Side-chain changes in a minibinder against Strongyloidea oxaloacetate tautomerase

The starting design was a 66-residue minibinder modelled against oxaloacetate tautomerase from Strongyloidea. Its first strand paired with a target strand, while its sheet lay against neighbouring helices and loops. All structures and binding effects here were computed, not measured, and may be mistaken.

Target: MNLNQEVELGIVIGRNAKNVARSEAMSYIGGYTVALDITARDFQDEAKQSGNPWFLAKSFDTSCPISKFIPKEEVEDPHKEEIFCIINGVEKQRSRTDMMIFDVPYLMEFITRFVTLSKGDLLLTGTPAGVCRILPGDSIEFGITNRITSKFVVQ

Starting binder: RFEEELANARAGIVELFYYLSDDGKLLYIIIKKYDIEENSVISTRHVYILLDAETGEVLSIREEVN

The two are predicted to dock like this:
């Protein structure tokens, strides 16, 4: 089974959110995490080869290690951070959060148009370039530069 | 504090995926939500949204819940 890692800034929802206006979005946020989304890509690859336009829906998520919670009062602007992922001492992902295709207010407005977000939900904001295959025994560090680092070994 | 309330919360994980068609005319968006209770996924929801990439018009919406 092919497993890939995706480091992502996580938004922890602070109160129930439905049909949230972009201007009100930040008031719904309770804080942040950094998450490592570990996925099995074999199912997605099969769908992509068959020409399925929804091939991204065929991934199978196997785990999601999450950093400790960062209260929103500790983060002036989630778009002024940097996330990273280092595997076996080699940097695989590093990107500024101001490079997100969809910023936090946009995500809150768009998603809550279709889905109610509940207090405590974790919204993953997407991963930068540098996603790669991981193997059992790999040593992974991921985090937010100058703020938090989480470490684990792939089982 | 909010941290203390989170300790007992039912949690969901929400992701948005997208890709632009090869001709640049269609934007495929998938919203995935996993609802978790007692460390087990109790439901998985996909919302499939097709947009006109030039205008932003929603062309179709489909939902799948398991």
């Amino acid at each position: 089974m092919n497993l890939n890692q995706e480091v992502e800034l996580g938004i922890v929802i602070g109160r129930n959110a439905k049909n949230v206006a972009r201007s009100e979005a930040m008031s719904y946020i309770g804080g942040y995490t950094v998450a490592l989304d570990i996925t099995a890509r074999d199912f997605q690859d099969e769908a992509k080869q068959s020409g399925n336009p929804w091939f991204l829906a065929k991934s199978f998520d196997t785990s999601c290690p999450i950093s400790k919670f960062i209260p929103k009062e500790e983060v002036e602007d989630p778009h002024k951070e940097e996330i990273f992922c280092i595997i076996n001492g080699v940097e695989k992902q590093r990107s500024r959060t101001d490079m997100m295709i969809f910023d936090v207010p946009y995500l809150m407005e768009f998603i809550t148009r279709f889905v109610t977000l509940s207090k405590g939900d974790l919204l993953l904001t997407g991963t930068p370039a540098g996603v790669c295959r991981i193997l059992p025994g790999d040593s992974i560090e991921f985090g937010i530069t100058n703020r938090i680092t989480s470490k684990f070994v792939v089982q | 504090r909010f941290e203390e309330e989170l300790a007992n919360a039912r949690a969901g994980i929400v992701e948005l995926f997208y890709y632009l068609s090869d001709d640049g005319k269609l934007l495929y968006i998938i919203i995935k939500k996993y609802d978790i209770e007692e460390n087990s996924v109790i439901s998985t929801r996909h919302v499939y949204i097709l947009l006109d990439a030039e205008t932003g018009e929603v062309l179709s919406i489909r939902e799948e819940v398991n």

The Tyr28→Met, Lys32→Phe, Tyr48→Phe variant showed greatly reduced predicted binding. The binder shifted: Met28 left target Pro53 and Trp54 for Phe102, and Phe32 met target Val115 instead of grazing the Asp61 region. Phe48 kept the tyrosine's partners, making the other substitutions likelier culprits.

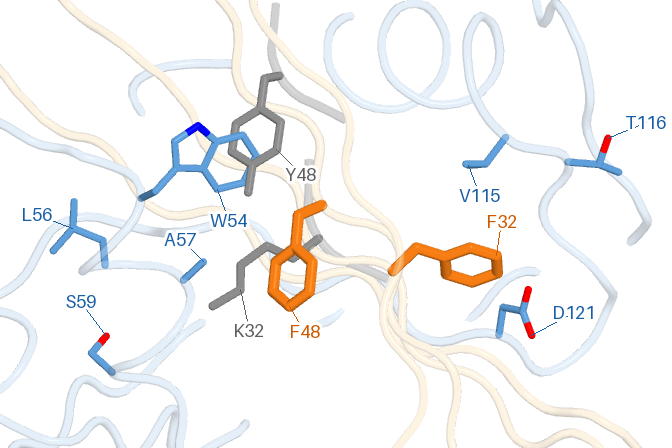
Lys32→Phe and Tyr48→Phe near target Trp54, Ala57 and Val115, with old side chains gray, new ones orange and target residues blue. Each close-up shows one of several predicted models, with close polar atoms joined by dashes; the text goes by what most predictions agree on, which may be fewer bonds.

Following Glu5→Gln and Ile31→Met, the target was predicted to be bound far worse than by the incumbent, the best design so far. Neutral Gln5 lost the salt bridge to target Lys119. Met31 still touched target Phe110, Ile111 and Phe114, but the binder moved and its N-terminal contacts loosened.

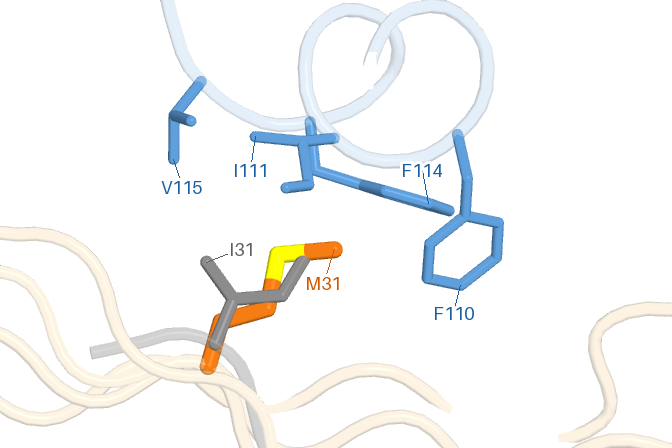
Ile31→Met beside target Phe110, Ile111 and Phe114.

The Tyr18→Trp, Tyr19→Met variant showed essentially unchanged predicted binding. Trp18 covered target Ile101 and Phe102 as tyrosine had. Met19 still touched target Pro53 but gave up Phe55 and the hydrogen bond to Pro53's backbone, suggesting that bond was dispensable. The incumbent stayed.

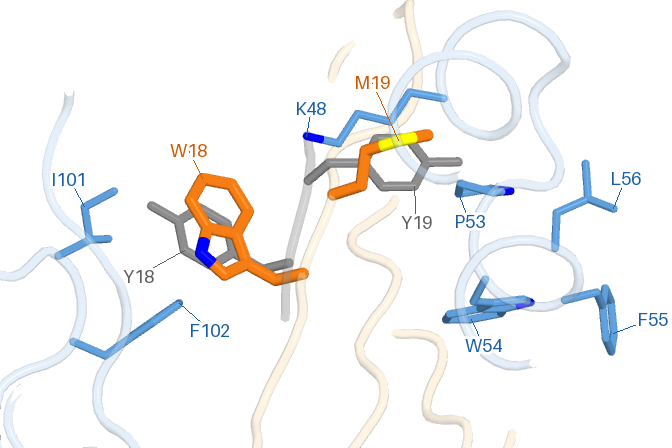
Tyr18→Trp and Tyr19→Met near target Pro53, Phe55, Ile101 and Phe102.

The binder with Glu5→Asn and Gly12→Arg was predicted to outbind the incumbent, and replaced it. Arg12, just before the first strand, kept glycine's backbone pairing with target Leu122 while adding a salt bridge to Asp121 and a hydrogen bond to the Lys119 backbone. These plausibly outweighed the bridge lost with Glu5, whose loss evidently need not be ruinous.

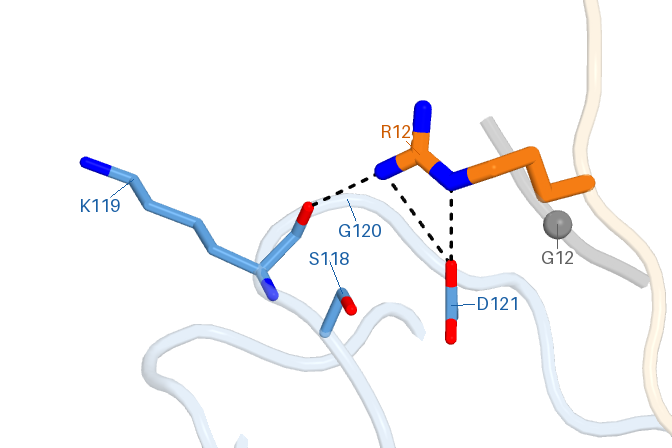
Gly12→Arg beside target Lys119 and Asp121.

The Phe2→Tyr, Glu15→His variant showed reduced predicted binding. His15 removed a negative charge near target Asp37 and Asp61 and hydrogen-bonded to Glu8, which looked helpful, while Tyr2 moved from target Phe152 to Val12 and Phe69. Perhaps the cost arose elsewhere, since binder Lys33 and Tyr34 lost their links to target Asp121 and Asp61.

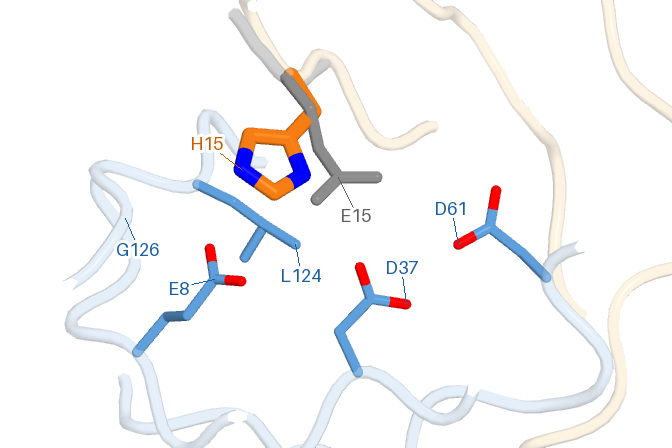
Glu15→His among target Glu8, Asp37, Asp61 and Leu124.

Following Phe17→Val and Ile61→Ala, the target was expected to be bound about as well as by the incumbent, which was retained. Val17 still reached target Leu56, and Ala61 still reached target Phe114, so neither site seemed to need its original bulk.

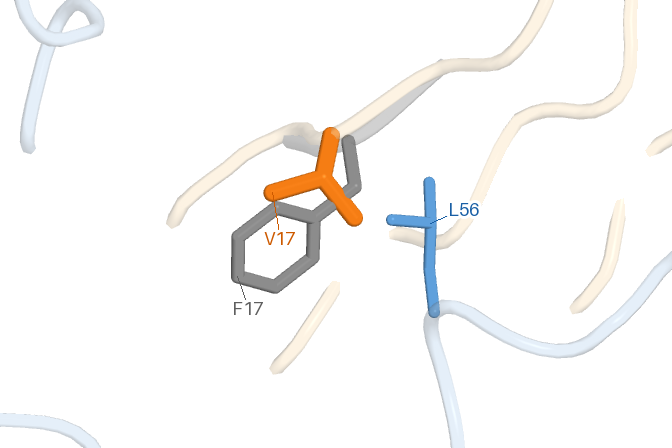
Phe17→Val beside target Leu56.

The Lys32→Arg, Thr44→Ile, Ile61→Val variant showed better predicted binding and became the incumbent. On the second strand, Arg32 preserved lysine's salt bridge to target Asp61 and its bond to the Ser59 backbone, adding another hydrogen bond to Ser59. Arginine's extra donors offered the likeliest explanation, since position 44 made no lasting contact and Val61 simply stayed on target Phe114.

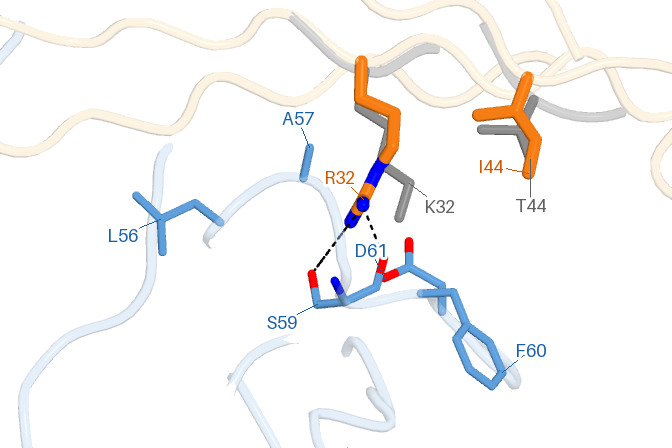
Lys32→Arg and Thr44→Ile, with target Ala57, Ser59 and Asp61.

The binder with Phe2→Ile and Ile49→Met was predicted to underperform the incumbent badly. Phe2 had nestled against target Val12, Ile66, Phe69 and Leu122, whereas Ile2 found no stable partner. Met49 remained on target Phe110 and Phe114, but binder Arg32 lost its salt bridge.

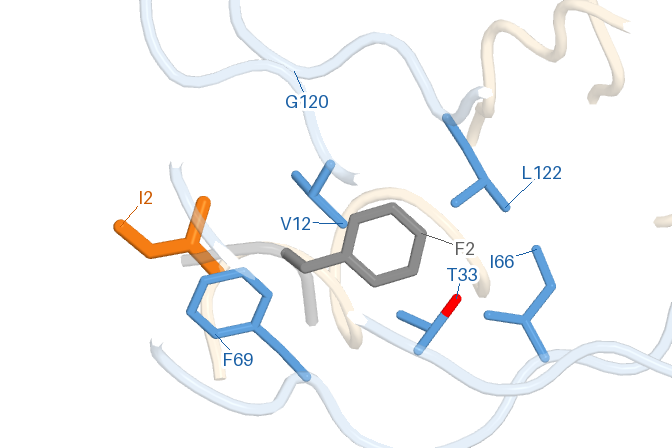
Phe2→Ile near target Val12, Ile66, Phe69 and Leu122.

The Ile13→Ser, Leu16→Phe variant showed improved predicted binding and was carried forward. Phe16, on the first strand, occupied leucine's site against target Phe102, Leu107, Phe110 and Ile111, probably filling it more fully. Ser13 kept target Leu124 but released Cys64. Binder Arg10 also gained salt bridges to target Asp37 and Asp61, perhaps because the smaller serine made room.

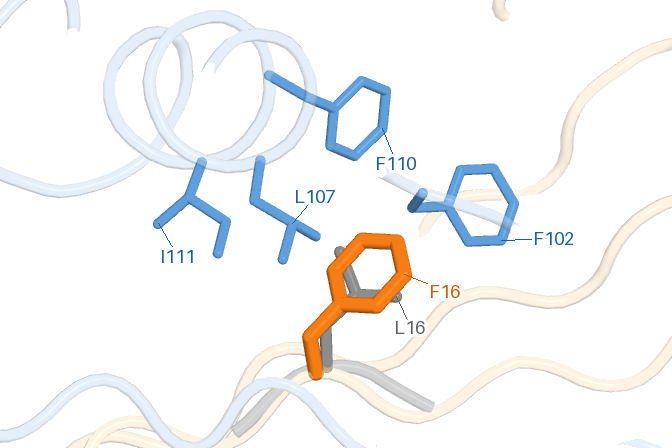
Leu16→Phe against target Phe102, Leu107, Phe110 and Ile111.

Following Phe2→Ser and Ile30→Trp, the target was predicted to be bound much worse than by the incumbent. Ile30 had fitted against target Trp54, Leu56 and Ala57, but Trp30 retained only Ala57, suggesting it was too bulky. Ser2 left target Gly120 and merely brushed Phe69. The binder shifted and its Arg10 bridges broke.

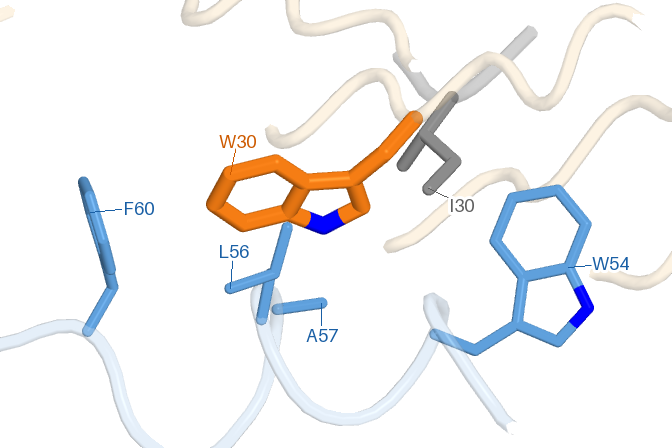
Ile30→Trp near target Trp54, Leu56 and Ala57.

The Arg32→Met, Leu51→Asp variant showed far poorer predicted binding. No reliable placement emerged, so its contacts were unknown. Methionine could not reproduce arginine's bonds to target Ala57, Ser59 and Asp61, and aspartate put charge where leucine had touched target Phe110. Either could have been damaging.

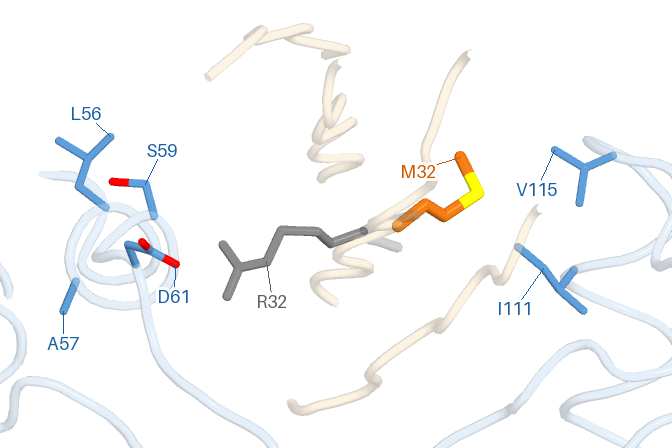
Arg32→Met with target Ala57, Ser59 and Asp61.

The binder with Tyr28→Ile and Tyr34→Lys was predicted to fall far short of the incumbent. Ile28 held target Pro53 but lost Trp54, as Met28 had earlier, hinting that an aromatic ring suited this spot. Lys34 lost tyrosine's hydrogen bond to target Asp61 and formed no salt bridge in return.

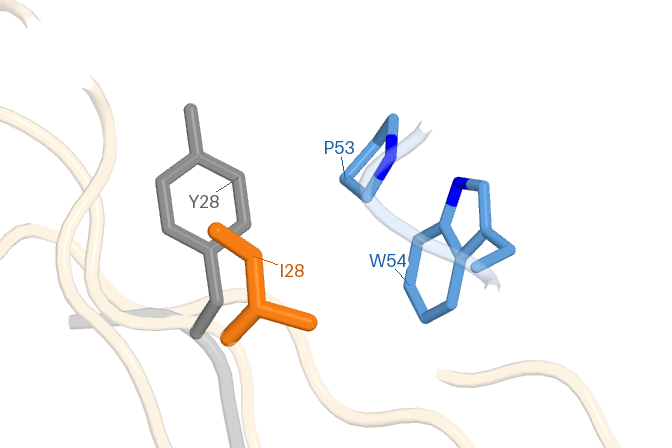
Tyr28→Ile beside target Pro53 and Trp54.

The Ile29→Leu, Leu51→Phe variant showed sharply reduced predicted binding. Both original residues had rested on target Phe110, and only position 29 still did. Binder Val14 also lost its backbone bond to target Leu124, so the altered shapes may have disturbed strand pairing.

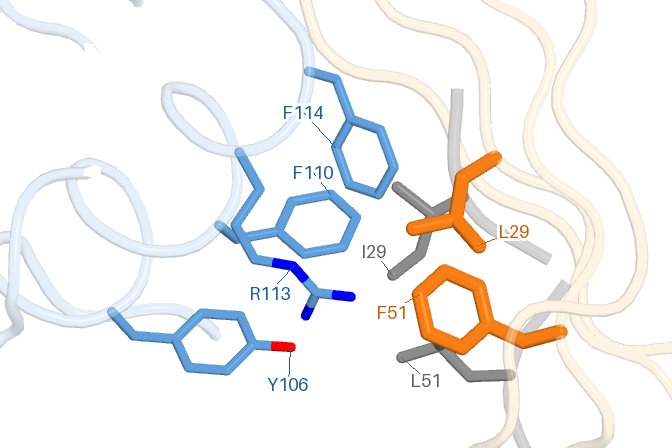
Ile29→Leu and Leu51→Phe near target Tyr106, Phe110 and Phe114.

Following Tyr19→Arg, Leu50→Ala and Leu51→Phe, the target was expected to be bound far worse than by the incumbent. Arg19 kept target Phe55 and added Leu56, Ala50 stayed on target Trp54, and Phe51 this time touched target Phe110. Binder Arg10 lost its bonds to the target backbone, but the local contacts did not explain so large a drop.

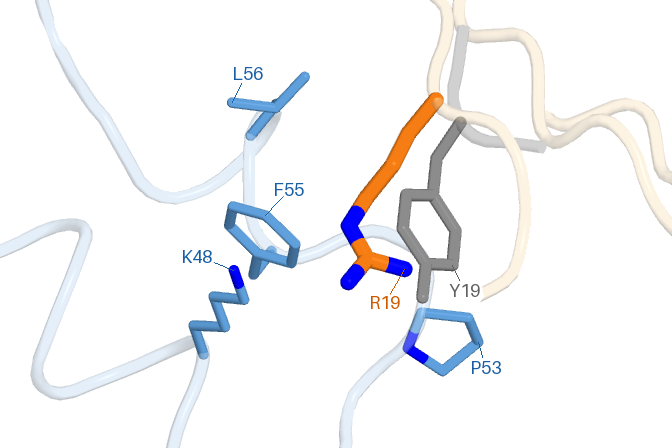
Tyr19→Arg near target Phe55 and Leu56.

The Glu15→Pro, Leu27→Phe variant showed much poorer predicted binding. The binder docked differently, with Pro15 on target Leu107 and Thr125 instead of Leu124, and Phe27 off target Phe102, which leucine had touched. Proline lacks a backbone NH and probably distorted the pairing strand.

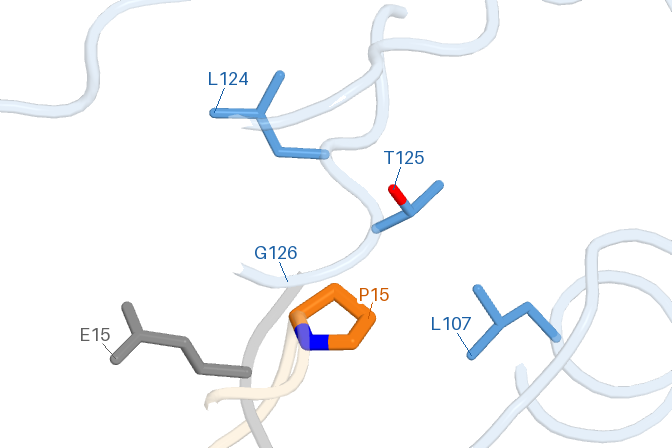
Glu15→Pro near target Leu107, Leu124 and Thr125, with the old binder overlaid on the new pose.

The binder with Leu6→Phe, Val14→Ile and Ile49→Pro was predicted to underperform the incumbent by a wide margin. Ile14 preserved valine's packing and backbone bonds, while Phe6 left target Leu122 for Pro65 and Ser67, keeping Ile66. Pro49 still touched target Phe110 and Phe114 but may have strained the third strand, and the binder shifted.

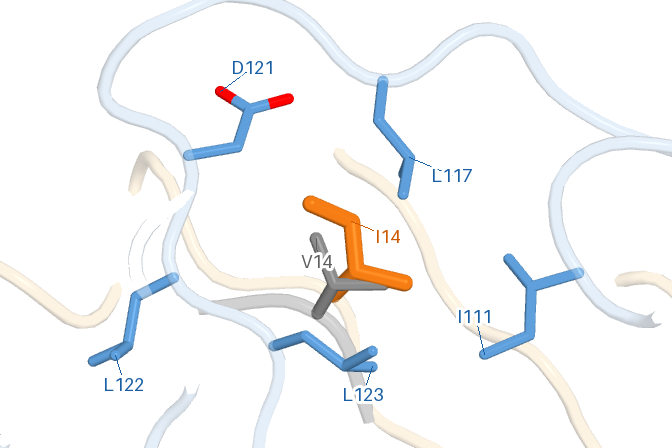
Val14→Ile beside target Leu117, Leu122 and Leu123.

The best design overall combined Glu5→Asn, Gly12→Arg, Ile13→Ser, Leu16→Phe, Lys32→Arg, Thr44→Ile and Ile61→Val. Its interface was confidently modelled and its predicted binding far exceeded the start's.

Final binder: RFEENLANARARSVEFFYYLSDDGKLLYIIIRKYDIEENSVISIRHVYILLDAETGEVLSVREEVN

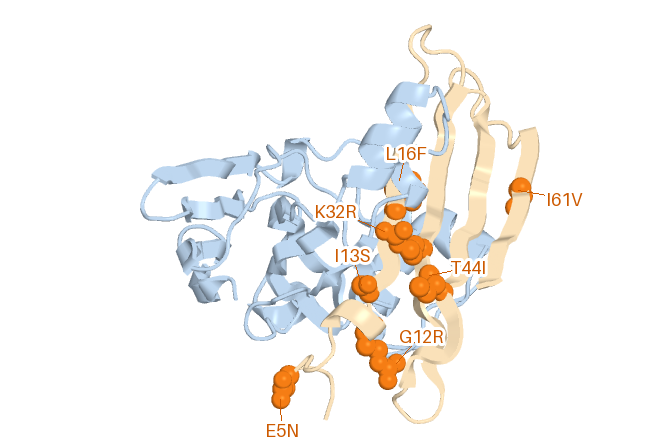
The final complex, with the target pale blue, the binder pale orange and side chains differing from the start as orange spheres.

Because substitutions always came in groups, individual roles remained inferences. The predictions favored backbone pairing of binder Arg12 and Val14 with target Leu122 and Leu124, backed by hydrophobic packing. That meant Phe16 in the patch around target Phe102 and Phe110, branched aliphatics at binder 29, 31, 49 and 51 against target Phe110 or Phe114, and Tyr28 and Ile30 against target Trp54. They also favored arginines at binder 10, 12 and 32 facing target Asp37, Asp121 and Asp61, with binder Tyr34 supplying a further hydrogen bond to Asp61.

Binder positions 17, 18, 19 and 61 tolerated some hydrophobic swaps. The predictions argued against proline in the strands, tryptophan at 30, aspartate or phenylalanine at 51, nonpolar residues at 32, and removing the aromatic rings at 2 and 28.